The target, a DUF317 domain-containing protein: MNWASWTTSGVYAGAGGVRTEEVGILAGDLTVHTTWSDGQASVAVQYSGSSDWFTLAGSPVPCPSEEESRAFHQSVVEAVRAGDGATVPVAGSPPEPPPPPAP

The starting antibody Fv: VH: QVQLVQSGAEVKKPGASVKVSCKASGYTFTDYNMHWVRQAPGQGLEWMGWIDPESGRTNYAQKVQGRVTMTADTSTSTAYMDLRSLRSDDTAVYYCARSDGGLNLDVWGQGTTVTVSS VL: DIVMTQTPLSLSVTPGQPASISCKSSQSLLRGEKNSALYWYLQKPGQPPQLLIYEGSNRFSGVPDRFSGSGSGTDFTLKISRVEAEDVGIYYCMQDVGKTITFGQGTKVEIK

The predicted pose of the binder on its target:
Amino acid sequence: MNWASWTTSGVYAGAGGVRTEEVGILAGDLTVHTTWSDGQASVAVQYSGSSDWFTLAGSPVPCPSEEESRAFHQSVVEAVRAGDGATVPVAGSPPEPPPPPAP
Amino acid sequence: QVQLVQSGAEVKKPGASVKVSCKASGYTFTDYNMHWVRQAPGQGLEWMGWIDPESGRTNYAQKVQGRVTMTADTSTSTAYMDLRSLRSDDTAVYYCARSDGGLNLDVWGQGTTVTVSS
Amino acid sequence: DIVMTQTPLSLSVTPGQPASISCKSSQSLLRGEKNSALYWYLQKPGQPPQLLIYEGSNRFSGVPDRFSGSGSGTDFTLKISRVEAEDVGIYYCMQDVGKTITFGQGTKVEIK
């Protein structure tokens, strides 16, 4: 039985932020943590450097392999950066390109 | 411009219910949690709870748990706070205010006065 | 719930003089290394509250630079370097570190 985890800090969630189960919408400087185990990926976010973790809405999702969990984690990071009330991306649906930067 | 416009003043008897509306404009309604905060005459601010307008998730302050229901209609960008079994100590100005967790309660509605008297 | 205690509860200030308001929380409000889930609001007479300071020390858009927030952990201070007539009202601190929000009792600032 294998497990893996992926962590990306400094992920700035812009306007609309990300949607969490425990505290609703969060925006700002986030850390994204994905845990893969038993064919599932679970995603948590925190304000970078804080101790409280919140569940990204839509987590957990099916994820058949460790290799796929690495790619999945990157798609989550891109979804979080896009903001706009982001949730966990569905399998096989790459995140949309980020919106143009605000002037 | 970002604006929250609330429904008008209400006068109620003890035991009745009140439903206050808060219409949002100038921003994407589903990008922010909506909070409700009340202020009794001459008193401080008391947080009542929040709703995530997209998911419908809520969290209520313990003092009003069981008597309050917060809802949102994304098609009209309007949040609602329904307070039941009113008592005289529910007399207050009720505010809606938005939050994204970082800029917290950065825009407030004008307030809705609810008077509960026998 | 996290208890927020403001001192003083009332403050009478000569125009042009500084003012200082303390806010103490019953638990740490730290969110990361430097940020605190601590907010300051001003409620002018007859108006809804307005945001002044977010995350401990950041001025909200349009807030004059005579307002500053400082502190971390459990002890926070709002300073007004030179009080003006438009600064009268009730100042509230607020915390949002956990799953509930609490406000301090308020500090009424008036001109003498």
């Amino acid at each position: 039985m294998n497990w893996a985890s992926w962590t990306t800090s400094g992920v700035y969630a812009g306007a609309g932020g990300v949607r969490t189960e425990e505290v609703g919408i969060l925006a700002g400087d986030l850390t994204v943590h994905t845990t893969w185990s038993d064919g599932q990926a679970s995603v948590a976010v925190q304000y970078s450097g804080s101790s409280d973790w919140f569940t990204l809405a839509g987590s957990p999702v099916p994820c058949p392999s460790e290799e796929e969990s690495r790619a999945f984690h990157q798609s989550v990071v891109e979804a979080v950066r896009a903001g706009d009330g982001a949730t966990v991306p569905v399998a096989g649906s790459p995140p949309e390109p980020p919106p143009p930067p605000a002037p | 411009q970002v604006q929250l416009v609330q429904s008008g003043a209400e006068v109620k008897k003890p035991g009745a219910s009140v439903k206050v509306s808060c219409k949002a404009s100038g921003y994407t309604f589903t990008d922010y949690n909506m909070h409700w905060v009340r202020q009794a005459p001459g008193q401080g601010l008391e947080w009542m709870g929040w709703i995530d307008p997209e998911s419908g998730r809520t969290n209520y302050a313990q003092k009003v748990q069981g008597r309050v229901t917060m809802t949102a209609d994304t098609s009209t960008s309007t949040a609602y706070m329904d307070l039941r079994s009113l008592r005289s100590d529910d007399t207050a100005v009720y505010y809606c205010a938005r939050s994204d967790g970082g800029l917290n309660l950065d825009v407030w509605g004008q307030g809705t006065t609810v008077t509960v008297s026998s | 719930d996290i208890v927020m205690t403001q001192t003083p509860l009332s403050l009478s200030v000569t125009p042009g003089q500084p003012a200082s308001i303390s806010c103490k929380s019953s638990q740490s409000l730290l969110r990361g290394e430097k940020n605190s889930a601590l907010y300051w609001y001003l409620q002018k007479p007859g108006q809804p509250p307005q945001l002044l300071i977010y995350e401990g020390s950041n001025r909200f858009s349009g807030v004059p630079d005579r307002f500053s927030g400082s502190g971390s952990g459990t002890d926070f201070t709002l300073k007004i370097s030179r009080v003006e007539a438009e600064d009268v009202g009730i100042y509230y601190c607020m915390q949002d570190v956990g799953k509930t929000i609490t406000f301090g009792q308020g500090t009424k600032v008036e001109i003498k």

The site consists mostly of target loops. The heavy chain (HC) lies along G16 to A27, a stretch that includes basic R19 and acidic E21, and also comes near target D84. The light chain (LC) touches target E22, and both chains reach target Y47 on a strand. Binder residues carry HC or LC, and numbering is sequential along each chain. All structures and outcomes here are computed predictions, not measurements. Each variant is compared with the reference, the best design so far.

If HC position 101 goes from G to Y and LC position 33 from E to L, does binding suffer?

Prediction: Yes, it suffers. HC G101 in CDR-H3 hydrogen-bonds through its backbone to target Y47, while LC E33 has no steady contact. The variant cannot be placed reliably on the target. Tyrosine may crowd the loop, but neither substitution is tested alone.

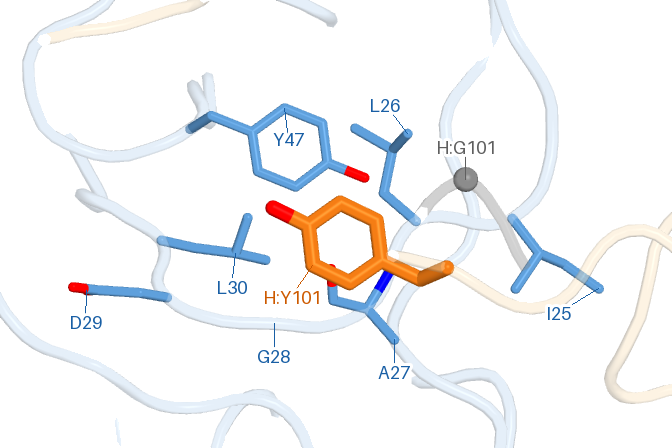
HC G to Y at 101, overlaid on the reference pose near target A27 and Y47, with the old side chain gray, the new one orange and the target blue. Here and below, any dashes link polar atoms that lie close in one sampled model; the text goes by what most predictions agree on, which may be fewer bonds.

What is the effect on binding of R to E at HC position 57?

Prediction: Negative. HC R57 in CDR-H2 rests against target E21, and with glutamate no dependable pose emerges. A positive charge probably suits this acidic spot better.

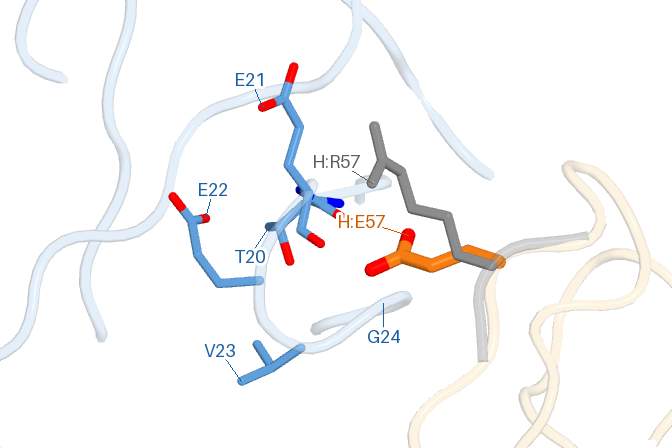
HC R to E at 57, overlaid on the reference pose near target E21 and E22.

Does D to Y at HC position 100 gain or lose affinity?

Prediction: Neither; affinity stays about the same. HC D100 in CDR-H3 shares a backbone hydrogen bond with target A27. Tyrosine gives that up but still touches A27, bonds to the target G16 backbone and packs against G16 and I25. Meanwhile HC D31 loses its contact with target G16 and its closeness to D84, and HC D52 stops packing against target R19. Gains and losses seem to cancel, and the reference stays.

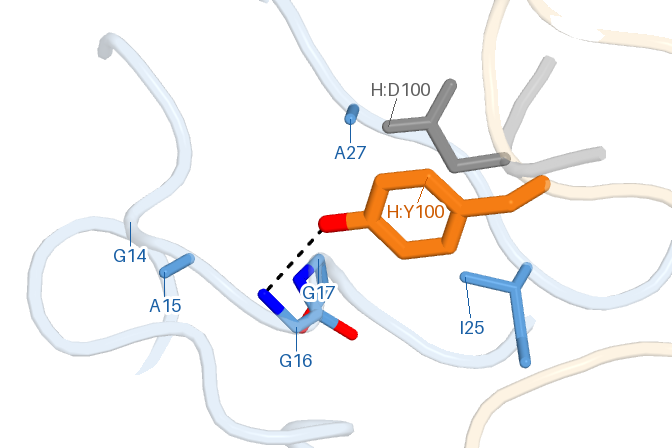
HC D to Y at 100, with target G16, I25 and A27.

Would binding suffer with R to Y at HC position 57?

Prediction: Yes, it would. The arginine beside target E21 is again removed, and the pose becomes uncertain. Since neutral and acidic replacements both fall short, arginine itself probably contributes.

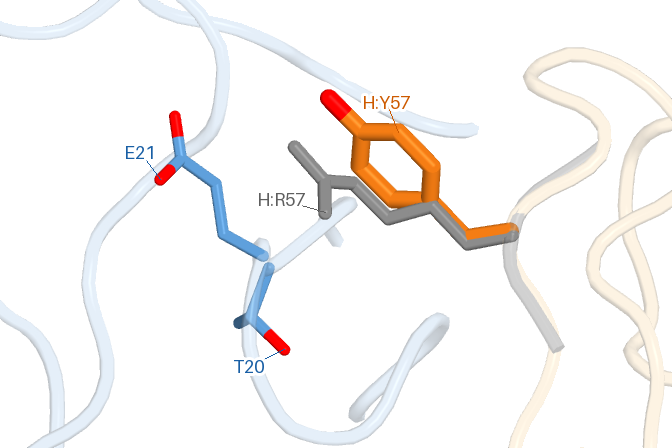
HC R to Y at 57, with target T20 and E21.

What does W to Y at HC position 50 do to binding?

Prediction: The effect is negative. HC W50 in CDR-H2 lies against target V23 and G24, whereas the variant has no reliable pose. The smaller ring may cover this patch less well.

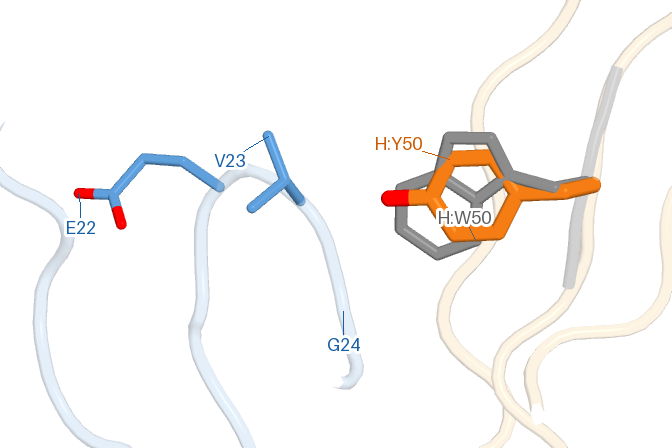
HC W to Y at 50, overlaid on the reference pose near target V23 and G24.

Is affinity gained or lost with D to G at HC position 52, G to M at HC position 101 and R to M at LC position 31?

Prediction: It is lost. In the reference, HC D52 forms a salt bridge with target R19, while HC G101 and LC R31 meet target Y47. The variant's placement is unresolved, and any of the substitutions could be responsible.

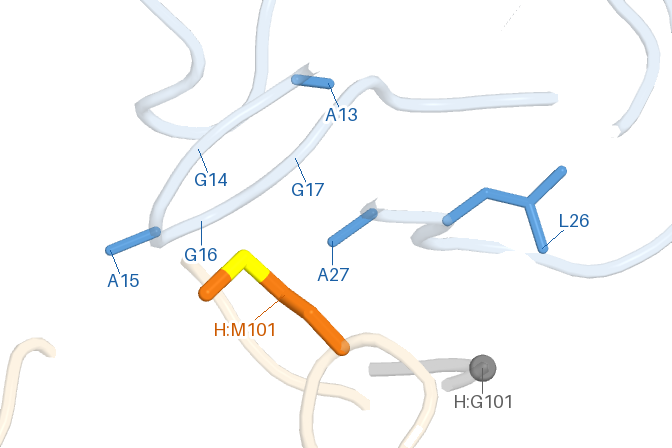
HC G to M at 101, overlaid on the reference pose near target L26 and A27.

If LC position 31 alone changes from R to Q, does binding suffer?

Prediction: Yes, it weakens. LC R31 in CDR-L1 leans on target Y47, and glutamine yields no trustworthy pose. Arginine's long, flat-tipped, positive side chain may be the better partner for an aromatic ring.

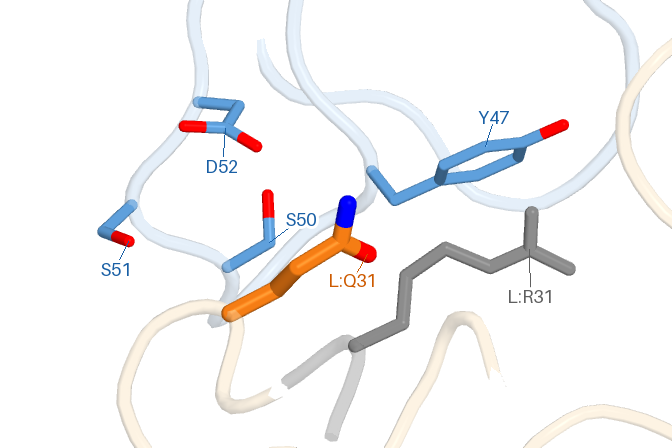
LC R to Q at 31, with target Y47 and D52.

How do N to S at HC position 33 and D to T at HC position 52 affect binding?

Prediction: Negatively. HC N33 in CDR-H1 hydrogen-bonds to the backbone of target V23 and I25, and HC D52 pairs with target R19. The variant has no clear pose. Serine may be too short and threonine lacks the charge, though their effects cannot be separated.

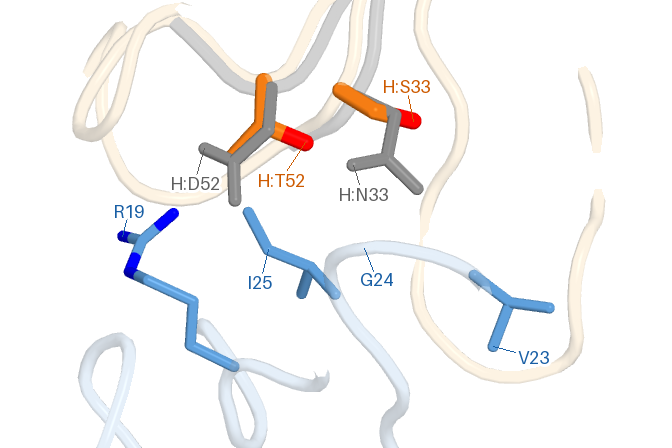
HC N to S at 33 and D to T at 52, overlaid on the reference pose near target R19, V23 and I25.

Does D to R at HC position 31 raise or lower affinity?

Prediction: It raises affinity. HC D31 in CDR-H1 touches target G16 but puts its negative charge near target D84. Arginine keeps the G16 contact, packs against D84, forms a salt bridge with it and bonds to its backbone. Turning repulsion into attraction apparently outweighs approaching the positive target R19. LC G32 also gains a backbone hydrogen bond with target S48. This variant becomes the reference.

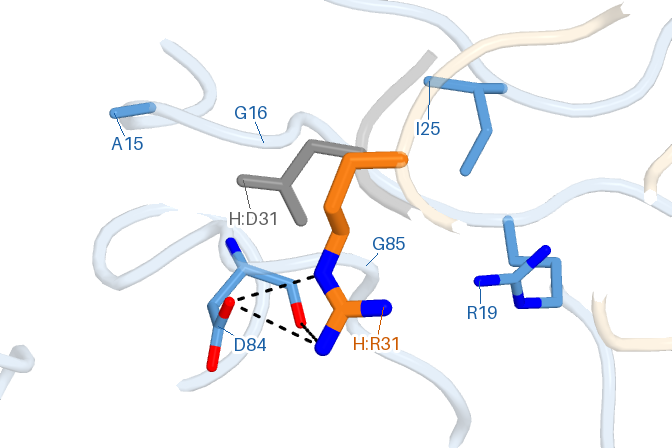
HC D to R at 31, with target G16, R19 and D84.

Would R to N at HC position 31, E to Y at HC position 54 and R to L at LC position 31 hurt binding?

Prediction: Yes, severely. The reference has salt bridges from HC R31 to target D84 and from HC E54 to target R19, and LC R31 both touches and hydrogen-bonds to target Y47. With these charged residues replaced together, the pose is uncertain and no single cause stands out.

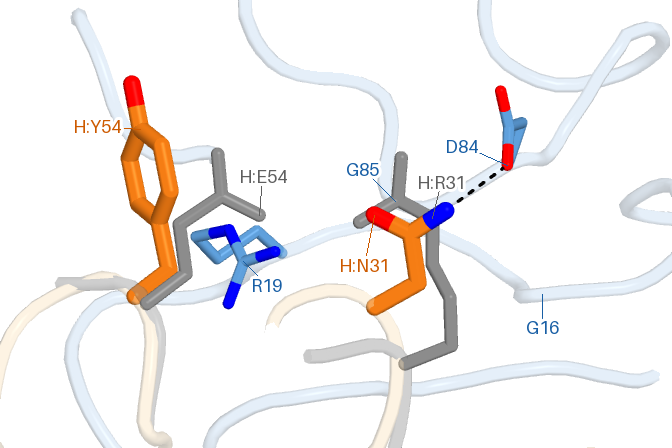
HC R to N at 31 and E to Y at 54, with target R19 and D84.

What is the effect on binding of T to W at HC position 30?

Prediction: Strongly negative. HC T30 in CDR-H1 bonds through its backbone to target R19, and the variant cannot be positioned with confidence. Tryptophan has the same backbone atoms, so its bulk is the likelier problem.

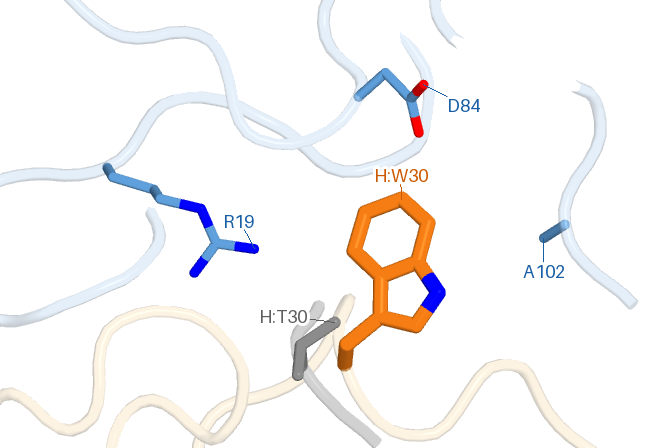
HC T to W at 30, with target R19 and D84.

Does the variant with D to H at LC position 96 gain or lose affinity?

Prediction: It gains affinity. Neither residue at this CDR-L3 position steadily touches the target, so direct contacts do not explain the result. Elsewhere, HC L103 now meets target L26, and LC G32 loses its bond to target S48. The substitution is carried forward.

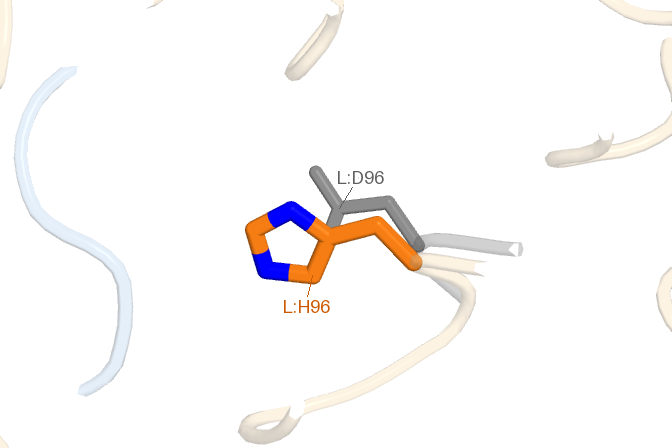
LC D to H at 96, with no target residue near enough to draw.

If HC position 54 goes from E to G and LC position 32 from G to S, does binding suffer?

Prediction: No, it improves. HC G54 only grazes target R19, where glutamate makes a salt bridge, and LC position 32 stays at the fringe near target S48 and G49. LC R31 gains a backbone hydrogen bond with target S50. HC R31 is no longer close to target R19 and keeps its salt bridge to D84, though not the packing or backbone bond. The benefit may come from these indirect shifts. Both substitutions enter the reference.

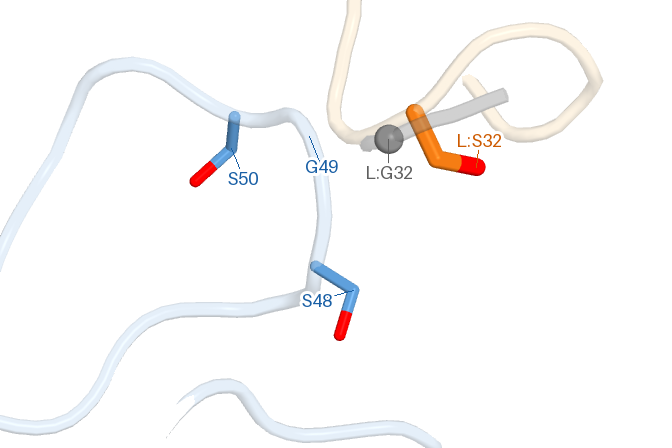
LC G to S at 32, with target S48, G49 and S50.

How do T to V at HC position 30 and N to D at HC position 33 affect binding?

Prediction: Very negatively. HC V30 keeps the backbone bond to target R19. HC D33 still touches target G24 and I25 and bonds to the I25 backbone, but loses the bond to V23. Aspartate lacks asparagine's hydrogen-bond donor, a plausible cause, although valine may contribute.

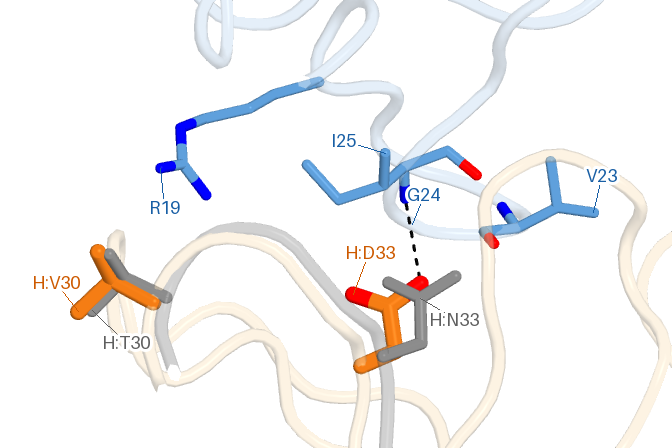
HC T to V at 30 and N to D at 33, with target R19, V23 and I25.

Is affinity gained or lost with R to Y at HC position 31, S to H at LC position 32 and V to N at LC position 97?

Prediction: It is gained. HC Y31 trades the salt bridge with target D84 for a hydrogen bond and extends its packing from G16 to A15 and D84. Both LC positions only brush the target, before and after. HC D52 gains packing against target R19 and G24, and LC K99 against target V23, while HC L103 leaves target L26. The broader fit of tyrosine may help, but the credit belongs to the set, which becomes the reference.

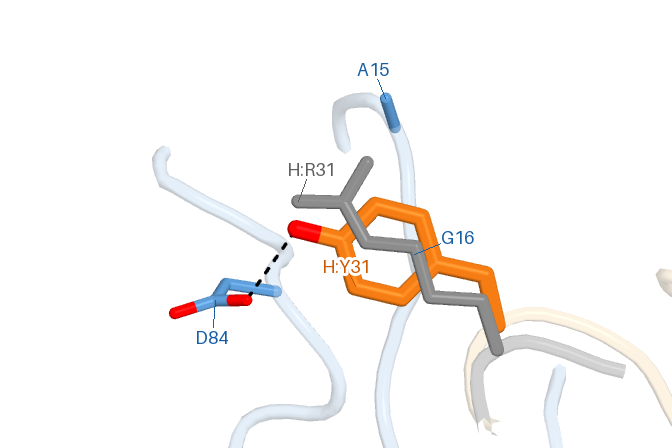
HC R to Y at 31, with target A15, G16 and D84.

Would binding suffer with Y to L at HC position 31, D to N at HC position 52 and L to I at LC position 30?

Prediction: Yes, greatly. Leucine cannot make the hydrogen bond from HC Y31 to target D84, nor asparagine the salt bridge from HC D52 to target R19. LC L30 merely skims target G49 and S50, so the HC changes look the likelier causes, but there is no reliable pose to check.

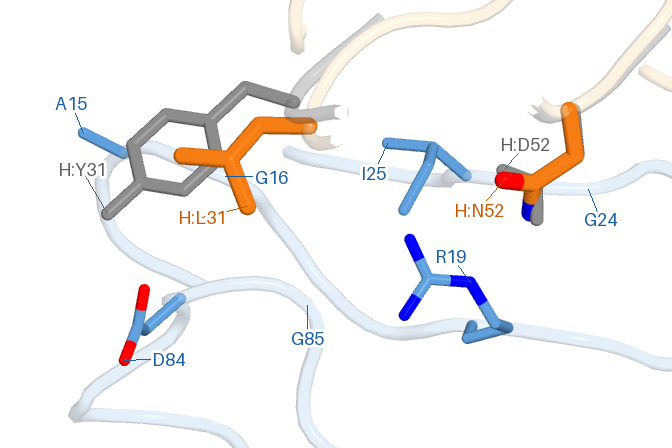
HC Y to L at 31 and D to N at 52, overlaid on the reference pose near target G16, R19 and D84.

The best design overall carries HC Y31 and G54 with LC H32, H96 and N97, and is predicted to bind far better than the start: VH: QVQLVQSGAEVKKPGASVKVSCKASGYTFTYYNMHWVRQAPGQGLEWMGWIDPGSGRTNYAQKVQGRVTMTADTSTSTAYMDLRSLRSDDTAVYYCARSDGGLNLDVWGQGTTVTVSS VL: DIVMTQTPLSLSVTPGQPASISCKSSQSLLRHEKNSALYWYLQKPGQPPQLLIYEGSNRFSGVPDRFSGSGSGTDFTLKISRVEAEDVGIYYCMQHNGKTITFGQGTKVEIK

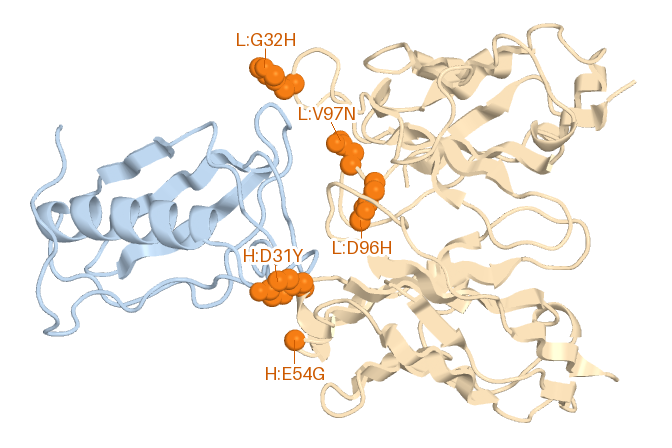
The final complex, with the target pale blue, the binder pale orange and side chains that differ from the start as orange spheres.

The predictions favor a binder that holds the target's R19 to I25 loop with an amide at HC 33 for its backbone, tryptophan at HC 50 over V23 and G24, an acid at HC 52 for R19 and arginine at HC 57 beside E21. At HC 31 they favor a long hydrogen-bond donor, tyrosine or arginine, that reaches target D84. Target Y47 is met by LC R31 and the backbones of HC G101 and G102. Support for HC N33, D52, G101 and Y31 comes only from combined substitutions and modelled contacts. HC 100 accepts aspartate or tyrosine, and HC 54 need not form a salt bridge.

The predictions argue against acids facing target E21 or D84, a bulky side chain at HC 30 and probably HC 101, a smaller ring at HC 50, and giving up the arginine at HC 57 or LC 31.